The antibody Fv followed here covered a surface of the DNA-directed RNA polymerase subunit epsilon from Aerococcaceae made of a glutamate-rich helix, a neighbouring strand and nearby loops. All structures were predicted, and every effect on binding was computed from those models rather than measured.

Target sequence: MIFKVFYQETTNEAPRREYTKTMYVEANAVSEVREYLSETTPYMIEHITEISGDFLEYEKENNPDFEVVKP

Starting Fv, numbered sequentially along each chain: VH: EVQLVESGGGLVQPGGSLRLSCAASGYTFASKTFNWVRQAPGKGLEWVGDIFSPLGITNYNQNFKDRFTISRDKSKNTAYLQMNSLRAEDTAVYYCARRQRLGDRVYGLAYWGQGTLVTVSS VL: DIQMTQSPSSLSASVGDRVTITCRASESIPPAWQRFLNWFQQKPGKAPKLLIYSASTLQSGVPSRFSGSGSGTDFTLTISSLQPEDFATYYCHQRNRYSQAFGQGTKVEIK

This is the structural model for those sequences.
Amino acid sequence: MIFKVFYQETTNEAPRREYTKTMYVEANAVSEVREYLSETTPYMIEHITEISGDFLEYEKENNPDFEVVKP
Amino acid sequence: EVQLVESGGGLVQPGGSLRLSCAASGYTFASKTFNWVRQAPGKGLEWVGDIFSPLGITNYNQNFKDRFTISRDKSKNTAYLQMNSLRAEDTAVYYCARRQRLGDRVYGLAYWGQGTLVTVSS
Amino acid sequence: DIQMTQSPSSLSASVGDRVTITCRASESIPPAWQRFLNWFQQKPGKAPKLLIYSASTLQSGVPSRFSGSGSGTDFTLTISSLQPEDFATYYCHQRNRYSQAFGQGTKVEIK
């Protein structure tokens, strides 16, 4: 399954400028994606949603930076 | 309280191959990411790569990615380092290391094995 | 790939001296990523031992004479009063999104 992750880069010391970034991870569950990012990044995760079918194809066609983190 | 044990080191000829293992015995206070770090005799520490075991997602030091492959077996709580086309400069002690978990986050590389020696004789 | 440049490569000091080791990153480290800035001590024939994580946080069981500081590109390990057991090599370490790097190491010799 492919998950779209909405996240922010955070700082320890000052309010960060508000903007959301996205990335894509292949995994079997939302919990696996959350664990992966908690272990490898300092990101603050806003939302994770599975994308498939027509929504996945839309992302591939309309996001020039589309790249999936895979095993 | 042993957490990480490397094995599979030994003497190998140039051009040969060797697979190292890192077996973890689990406390919930350790990251599920395995790190491979090597140290040539009289030299500094060099990060080789890592693997996030649950998903098998890897990252490599660019110097090694053509010859070295990191994998794992989740059921054995074990990571592997497959080394191919070995050269004399690959002679080193190979360590396995994992980050400490504090709450929901991981931090420093607190857990290290004793290392396994690989000798590539030219 | 991120690179870490450590200085000096070696030093010799007396018991009781203040020792400072500097590590410079090849790119500025954003504040959130400084959580992954580590300092290690390594004695001959032994695995590295974590001293400092998150740039300035002392690892449990490490003597308070060790401290870390810095931000951006420049990070410092300080030993406030060098002890005989501090003879070792010291390494900094950092990661970014996809790579990790150690500094070249600093060998501390005690006179």
């Amino acid at each position: 399954m492919i998950f779209k992750v909405f996240y922010q880069e955070t700082t320890n010391e000052a309010p960060r400028r508000e903007y959301t970034k996205t990335m894509y991870v292949e995994a079997n569950a939302v919990s696996e994606v959350r664990e992966y990012l908690s272990e490898t990044t300092p990101y603050m995760i806003e939302h994770i949603t599975e994308i498939s079918g027509d929504f996945l194809e839309y992302e591939k066609e309309n996001n020039p930076d589309f790249e999936v983190v895979k095993p | 309280e042993v957490q990480l044990v490397e094995s599979g080191g030994g003497l190998v000829q140039p051009g040969g191959s060797l697979r190292l293992s890192c077996a973890a015995s689990g406390y919930t206070f350790a990251s599920k990411t395995f790190n491979w770090v090597r140290q040539a005799p009289g030299k500094g520490l060099e990060w080789v790569g890592d693997i996030f075991s649950p998903l098998g997602i890897t990252n490599y030091n660019q110097n090694f990615k053509d010859r070295f492959t990191i994998s794992r077996d989740k059921s054995k709580n074990t990571a592997y380092l497959q080394m191919n086309s070995l050269r004399a400069e690959d002679t080193a002690v190979y360590y396995c290391a994992r980050r400490q978990r504090l709450g929901d986050r991981v931090y420093g590389l607190a857990y290290w094995g004793q290392g396994t020696l690989v000798t590539v004789s030219s | 790939d991120i690179q870490m440049t450590q200085s000096p490569s070696s030093l010799s000091a007396s018991v009781g001296d203040r020792v400072t080791i500097t590590c410079r990153a090849s790119e500025s480290i954003p504040p959130a990523w400084q959580r992954f800035l580590n300092w290690f001590q390594q004695k001959p024939g032994k695995a590295p031992k974590l001293l400092i994580y998150s740039a300035s946080t002392l690892q449990s069981g490490v003597p308070s004479r060790f401290s870390g500081s810095g931000s951006g590109t420049d990070f410092t390990l300080t030993i406030s009063s060098l002890q005989p057991e501090d003879f070792a090599t010291y390494y900094c370490h950092q990661r970014n999104r996809y790579s990790q790097a150690f500094g070249q190491g600093t060998k501390v010799e005690i006179k």

The starting design had no reliably modelled position on the target. In the first round, heavy-chain I57W, in CDR-H2, was predicted to be harmful. It exchanged a branched aliphatic side chain for a large indole, but neither version docked convincingly, so no contact could explain the result.

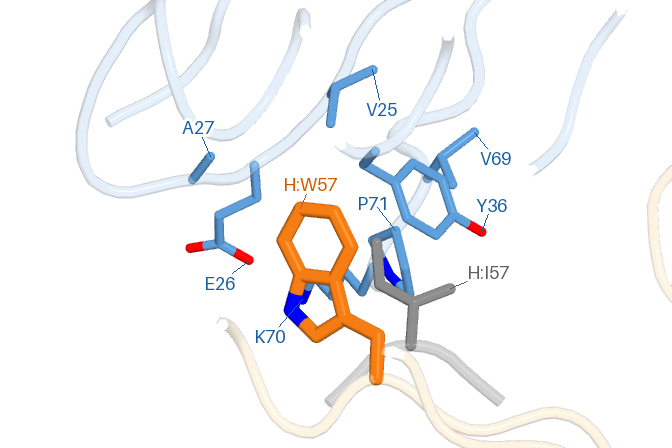
Heavy-chain I57W near target Y36, V69, K70 and P71, with the old side chain gray, the new one orange and target residues blue. Each close-up shows one of several predicted models, with close polar atoms joined by dashes; some don't hold up in repeat predictions, and the text doesn't count them.

The second round paired heavy-chain K32R in CDR-H1 with light-chain R95I in CDR-L3, and the variant was predicted to bind worse. One replacement kept a positive charge and the other removed one. The pose remained uncertain, and their effects could not be separated.

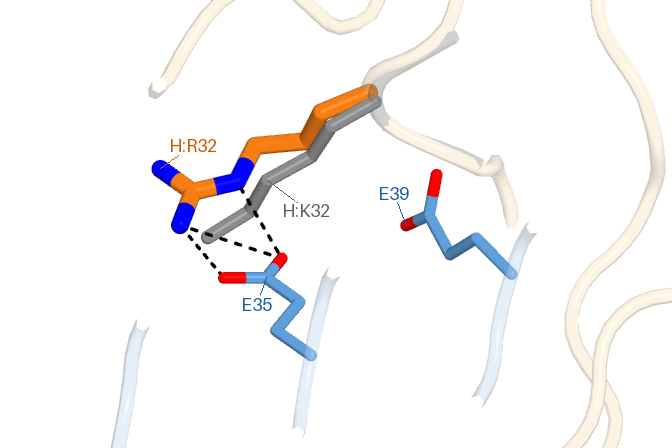
Heavy-chain K32R with target E35 and E39.

Heavy-chain I57L came next and was predicted to be deleterious. Leucine has the size of isoleucine but branches farther from the backbone. Again there were no dependable contacts to interpret, and the starting design was retained.

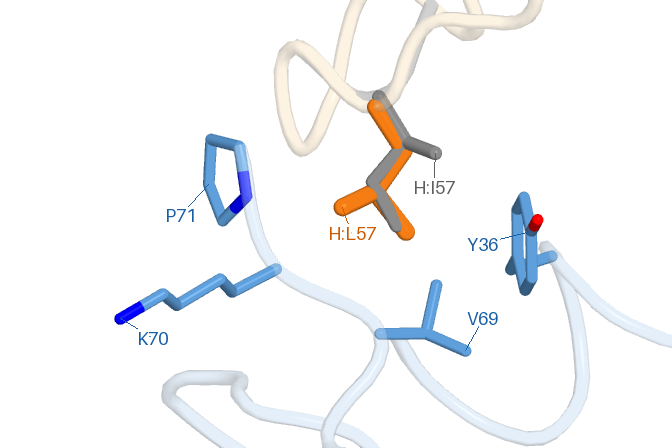
Heavy-chain I57L with target Y36, V69, K70 and P71.

In the fourth round, heavy-chain S31Y and P54V together were predicted to be beneficial. A well-defined pose emerged, with Y31 of CDR-H1 against target E35 and V54 of CDR-H2 against target E32. Both side chains could cover the nonpolar stem of a glutamate, and losing proline may also have let CDR-H2 adjust. Neither could be credited alone, and both were carried into the best design so far.

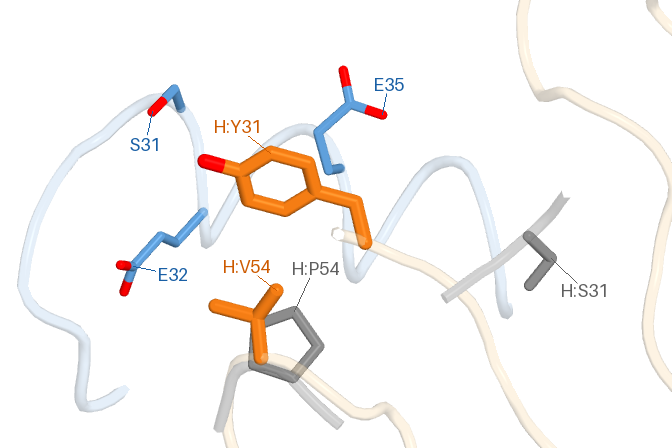
Heavy-chain S31Y and P54V with target S31, E32 and E35, the old binder overlaid on the new pose.

Light-chain P31S, in CDR-L1, was predicted to be neutral. Neither proline nor serine touched the target consistently, which probably explained the tolerance. A backbone hydrogen bond appeared between heavy-chain T33 and target E39 without any net benefit, and the replacement was not kept.

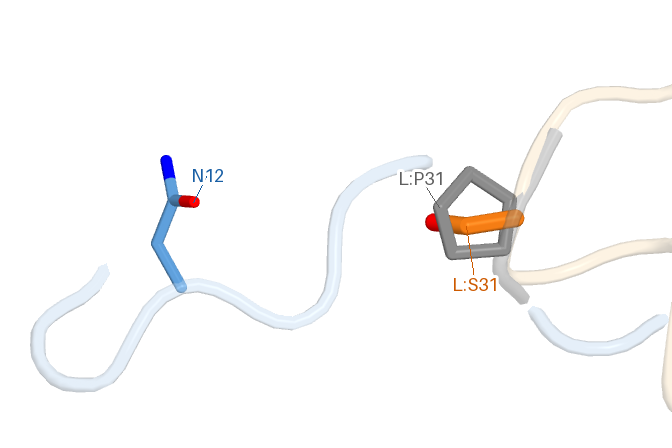
Light-chain P31S with target N12.

The sixth round tried heavy-chain I57W on the best design so far, and the variant was predicted to bind far worse. Isoleucine had rested against target Y36, V69 and K70; with tryptophan, the pose became unreliable. Together with the earlier leucine result, this suggested that the position needed a particular shape as well as hydrophobicity.

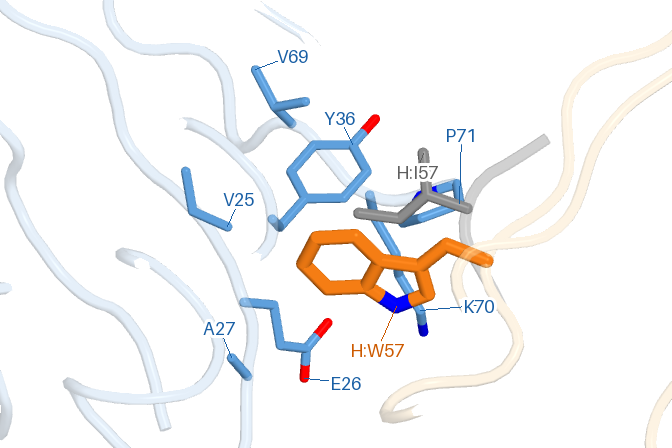
Heavy-chain I57W with target A27, Y36, V69, K70 and P71.

Combining heavy-chain K32N with light-chain W33L was predicted to be strongly deleterious. The lysine had formed a salt bridge with target E39, while the CDR-L1 tryptophan had lain across target T41, P42 and Y43. Asparagine carries no charge, and leucine offers much less surface than an indole. Either loss, or both, could have accounted for the model no longer settling on a pose.

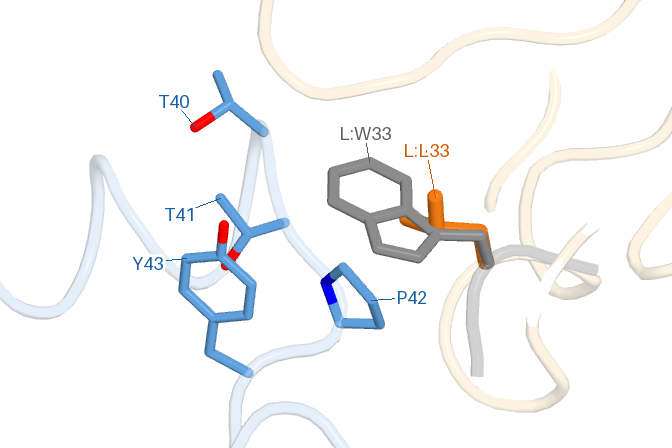
Light-chain W33L with target T40, T41, P42 and Y43, the variant overlaid on the earlier design's pose.

In the eighth round, heavy-chain F52L was predicted to be very harmful. This CDR-H2 phenylalanine had covered E35, Y36 and E39 on one face of the target helix, whereas the leucine variant could not be placed with confidence. A broad, flat ring was probably needed to span those helical turns.

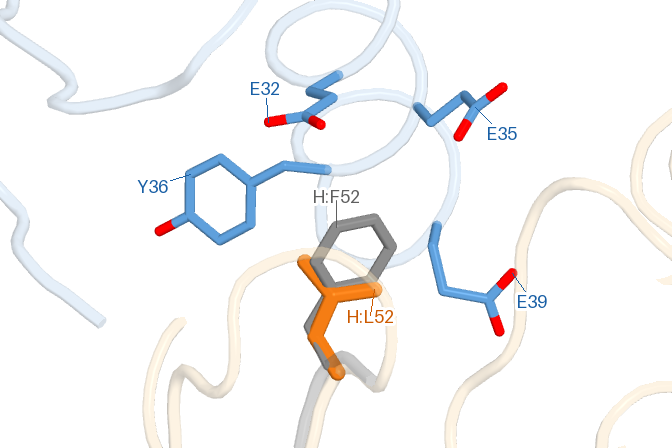
Heavy-chain F52L with target E32, E35, Y36 and E39.

With heavy-chain L55V, also in CDR-H2, the Fv was predicted to bind worse. Leucine had reached target A27 on the strand and E32 and Y36 on the helix. Valine left the docking uncertain, perhaps because it was too short to fill the space between them.

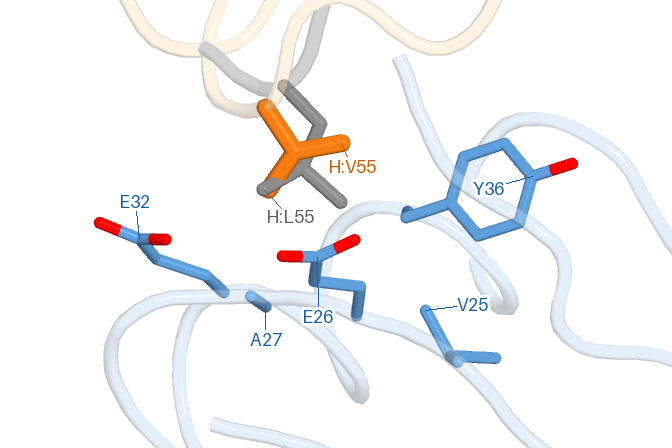
Heavy-chain L55V with target A27, E32 and Y36.

The tenth round joined heavy-chain T33R to light-chain F36Y, a pair predicted to be harmful. The CDR-H1 threonine had only grazed target E39 and T40, and the CDR-L1 phenylalanine had sat against target T40, T41 and P42. No dependable pose remained. A long arginine might have crowded the helix despite its complementary charge, or the tyrosine hydroxyl might have been buried without a partner.

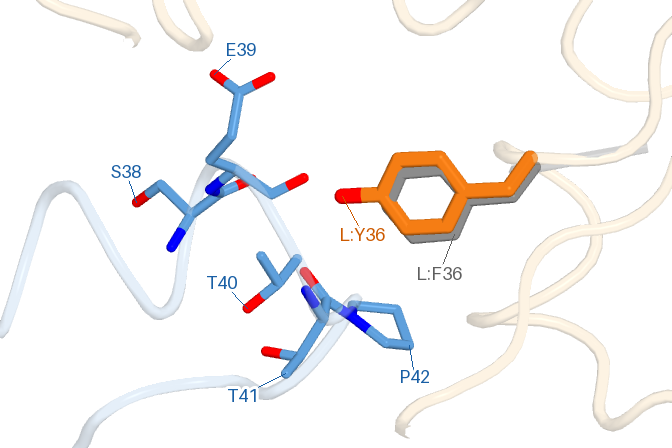
Light-chain F36Y with target T40, T41 and P42, the variant overlaid on the earlier design's pose.

Light-chain R97V, in CDR-L3, was predicted to be deleterious. Arginine had made a hydrogen bond to target Y36 and leaned on target T41 and Y43. Valine has neither its polar tip nor its reach, and either might have mattered, since the variant had no clear binding mode.

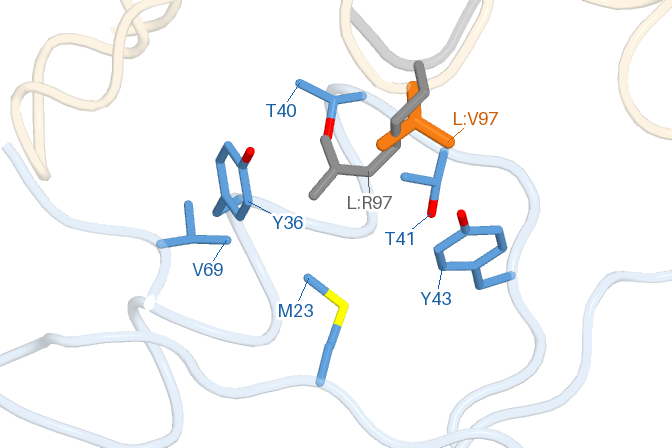
Light-chain R97V with target Y36, T41 and Y43.

In the twelfth round, the heavy-chain G56F variant was predicted to bind worse. The CDR-H2 glycine had just brushed target P71, and adding a ring made the pose doubtful. There may have been too little room, or the loop may have needed a backbone conformation that glycine adopts more easily.

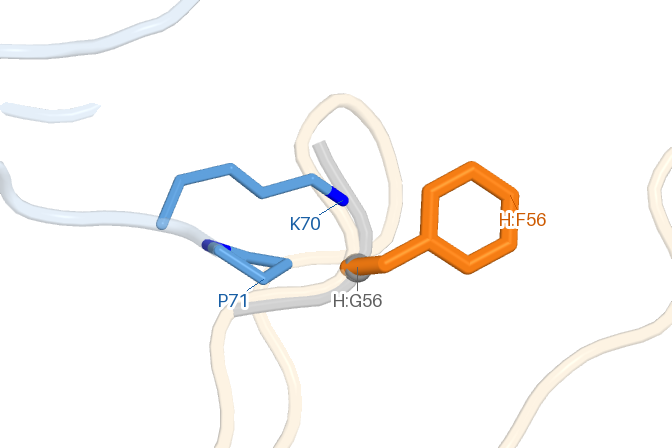
Heavy-chain G56F with target K70 and P71.

Light-chain R35H, in CDR-L1, was predicted to be harmful. Arginine had lain against target P42, a contact that the shorter, stiffer histidine perhaps could not reproduce. The variant's placement was uncertain, and the design from the fourth round remained the best design so far.

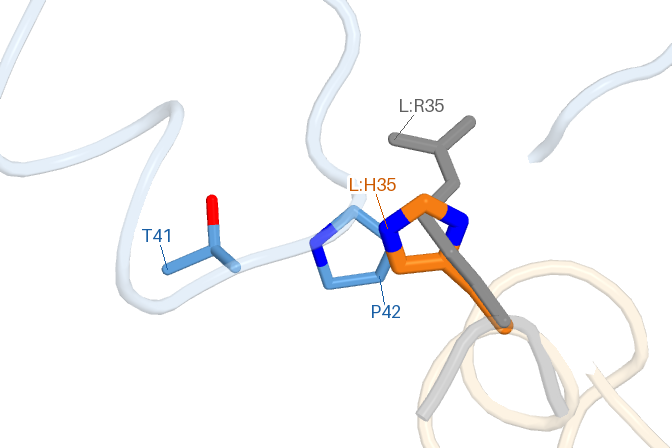
Light-chain R35H with target T41 and P42.

The fourteenth round introduced light-chain R97M, which was predicted to be helpful. Methionine gave up the hydrogen bond to target Y36 but packed against that residue, kept contact with target T41 and Y43, and reached target M23. Set beside the valine result, this suggested that the partly hydrophobic site rewarded a long, flexible side chain and did not need a charge. The backbone hydrogen bond from heavy-chain T33 to target E39 also appeared, although it had brought no net gain in the fifth round. M97 was carried forward.

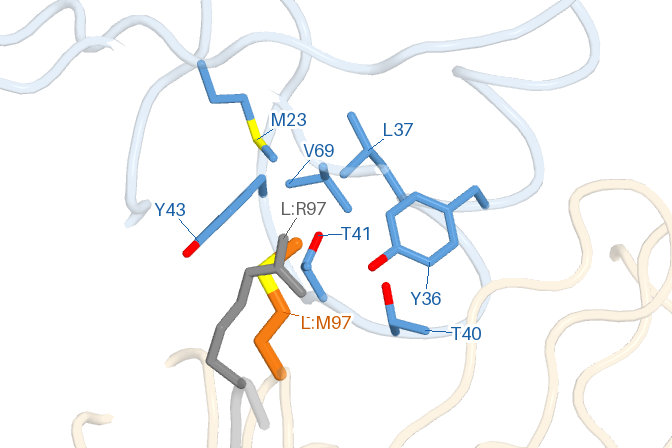
Light-chain R97M with target M23, Y36, T41 and Y43.

Heavy-chain Y31S restored the original serine, and the variant was predicted to bind far better. Tyrosine had packed against target E35, whereas serine merely skimmed target E39, so the gain seemed to come from its neighbours. Heavy-chain K32 now packed against target E35, and in CDR-H3, R101 formed a salt bridge with target E39 while V106 packed against it. A hydrogen bond from heavy-chain R99 to the backbone of target S38 was lost. Removing the bulky ring probably let the heavy chain settle more favourably on the helix, and serine was kept.

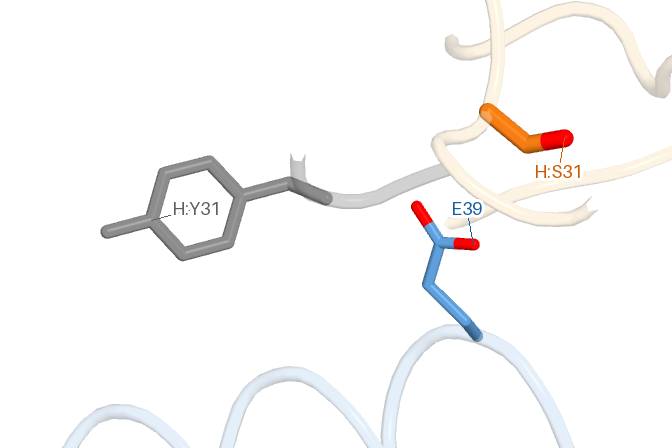
Heavy-chain Y31S with target E39, the old binder overlaid on the new pose.

This was the best design overall, with a confidently modelled interface and far better predicted binding than the start. It differed from the starting Fv only by heavy-chain P54V and light-chain R97M. The tyrosine that had arrived with V54 was therefore dispensable, at least once M97 was present.

Final Fv: VH: EVQLVESGGGLVQPGGSLRLSCAASGYTFASKTFNWVRQAPGKGLEWVGDIFSVLGITNYNQNFKDRFTISRDKSKNTAYLQMNSLRAEDTAVYYCARRQRLGDRVYGLAYWGQGTLVTVSS VL: DIQMTQSPSSLSASVGDRVTITCRASESIPPAWQRFLNWFQQKPGKAPKLLIYSASTLQSGVPSRFSGSGSGTDFTLTISSLQPEDFATYYCHQRNMYSQAFGQGTKVEIK

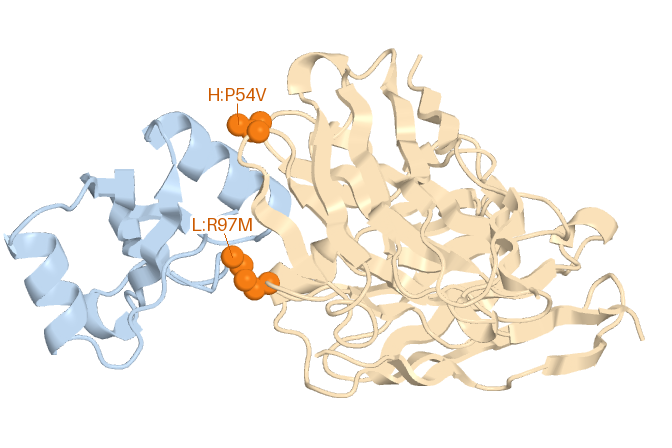
The final complex, with the target pale blue, the binder pale orange and side chains that differ from the start shown as orange spheres.

On this target, the predictions favored positive and polar groups facing the acidic helix, with closely fitted nonpolar side chains beside them. In the final model, heavy-chain K32 formed a salt bridge with target E35, while heavy-chain R101 and T33 engaged target E39 through a salt bridge and hydrogen bonds. CDR-H2 supplied an aromatic F52 over the helix, a compact V54 at target E32, a longer L55 reaching target A27, and a β-branched I57 between target Y36 and the C-terminal residues. The light chain covered the loop around target P42 with aromatic W33 and F36 and a long R35, which also hydrogen-bonded to the backbone of target T41. Flexible, uncharged light-chain M97 lay against target Y36, T40 and T41.

The predictions also favored keeping heavy-chain positions 31 and 56 small. They argued against tryptophan or leucine at heavy-chain 57, and against smaller side chains at heavy-chain 52 and 55 or short ones at light-chain 35 and 97. Support for heavy-chain K32, T33 and V54 and light-chain W33 and F36 was less direct, because those positions were only ever changed together with another.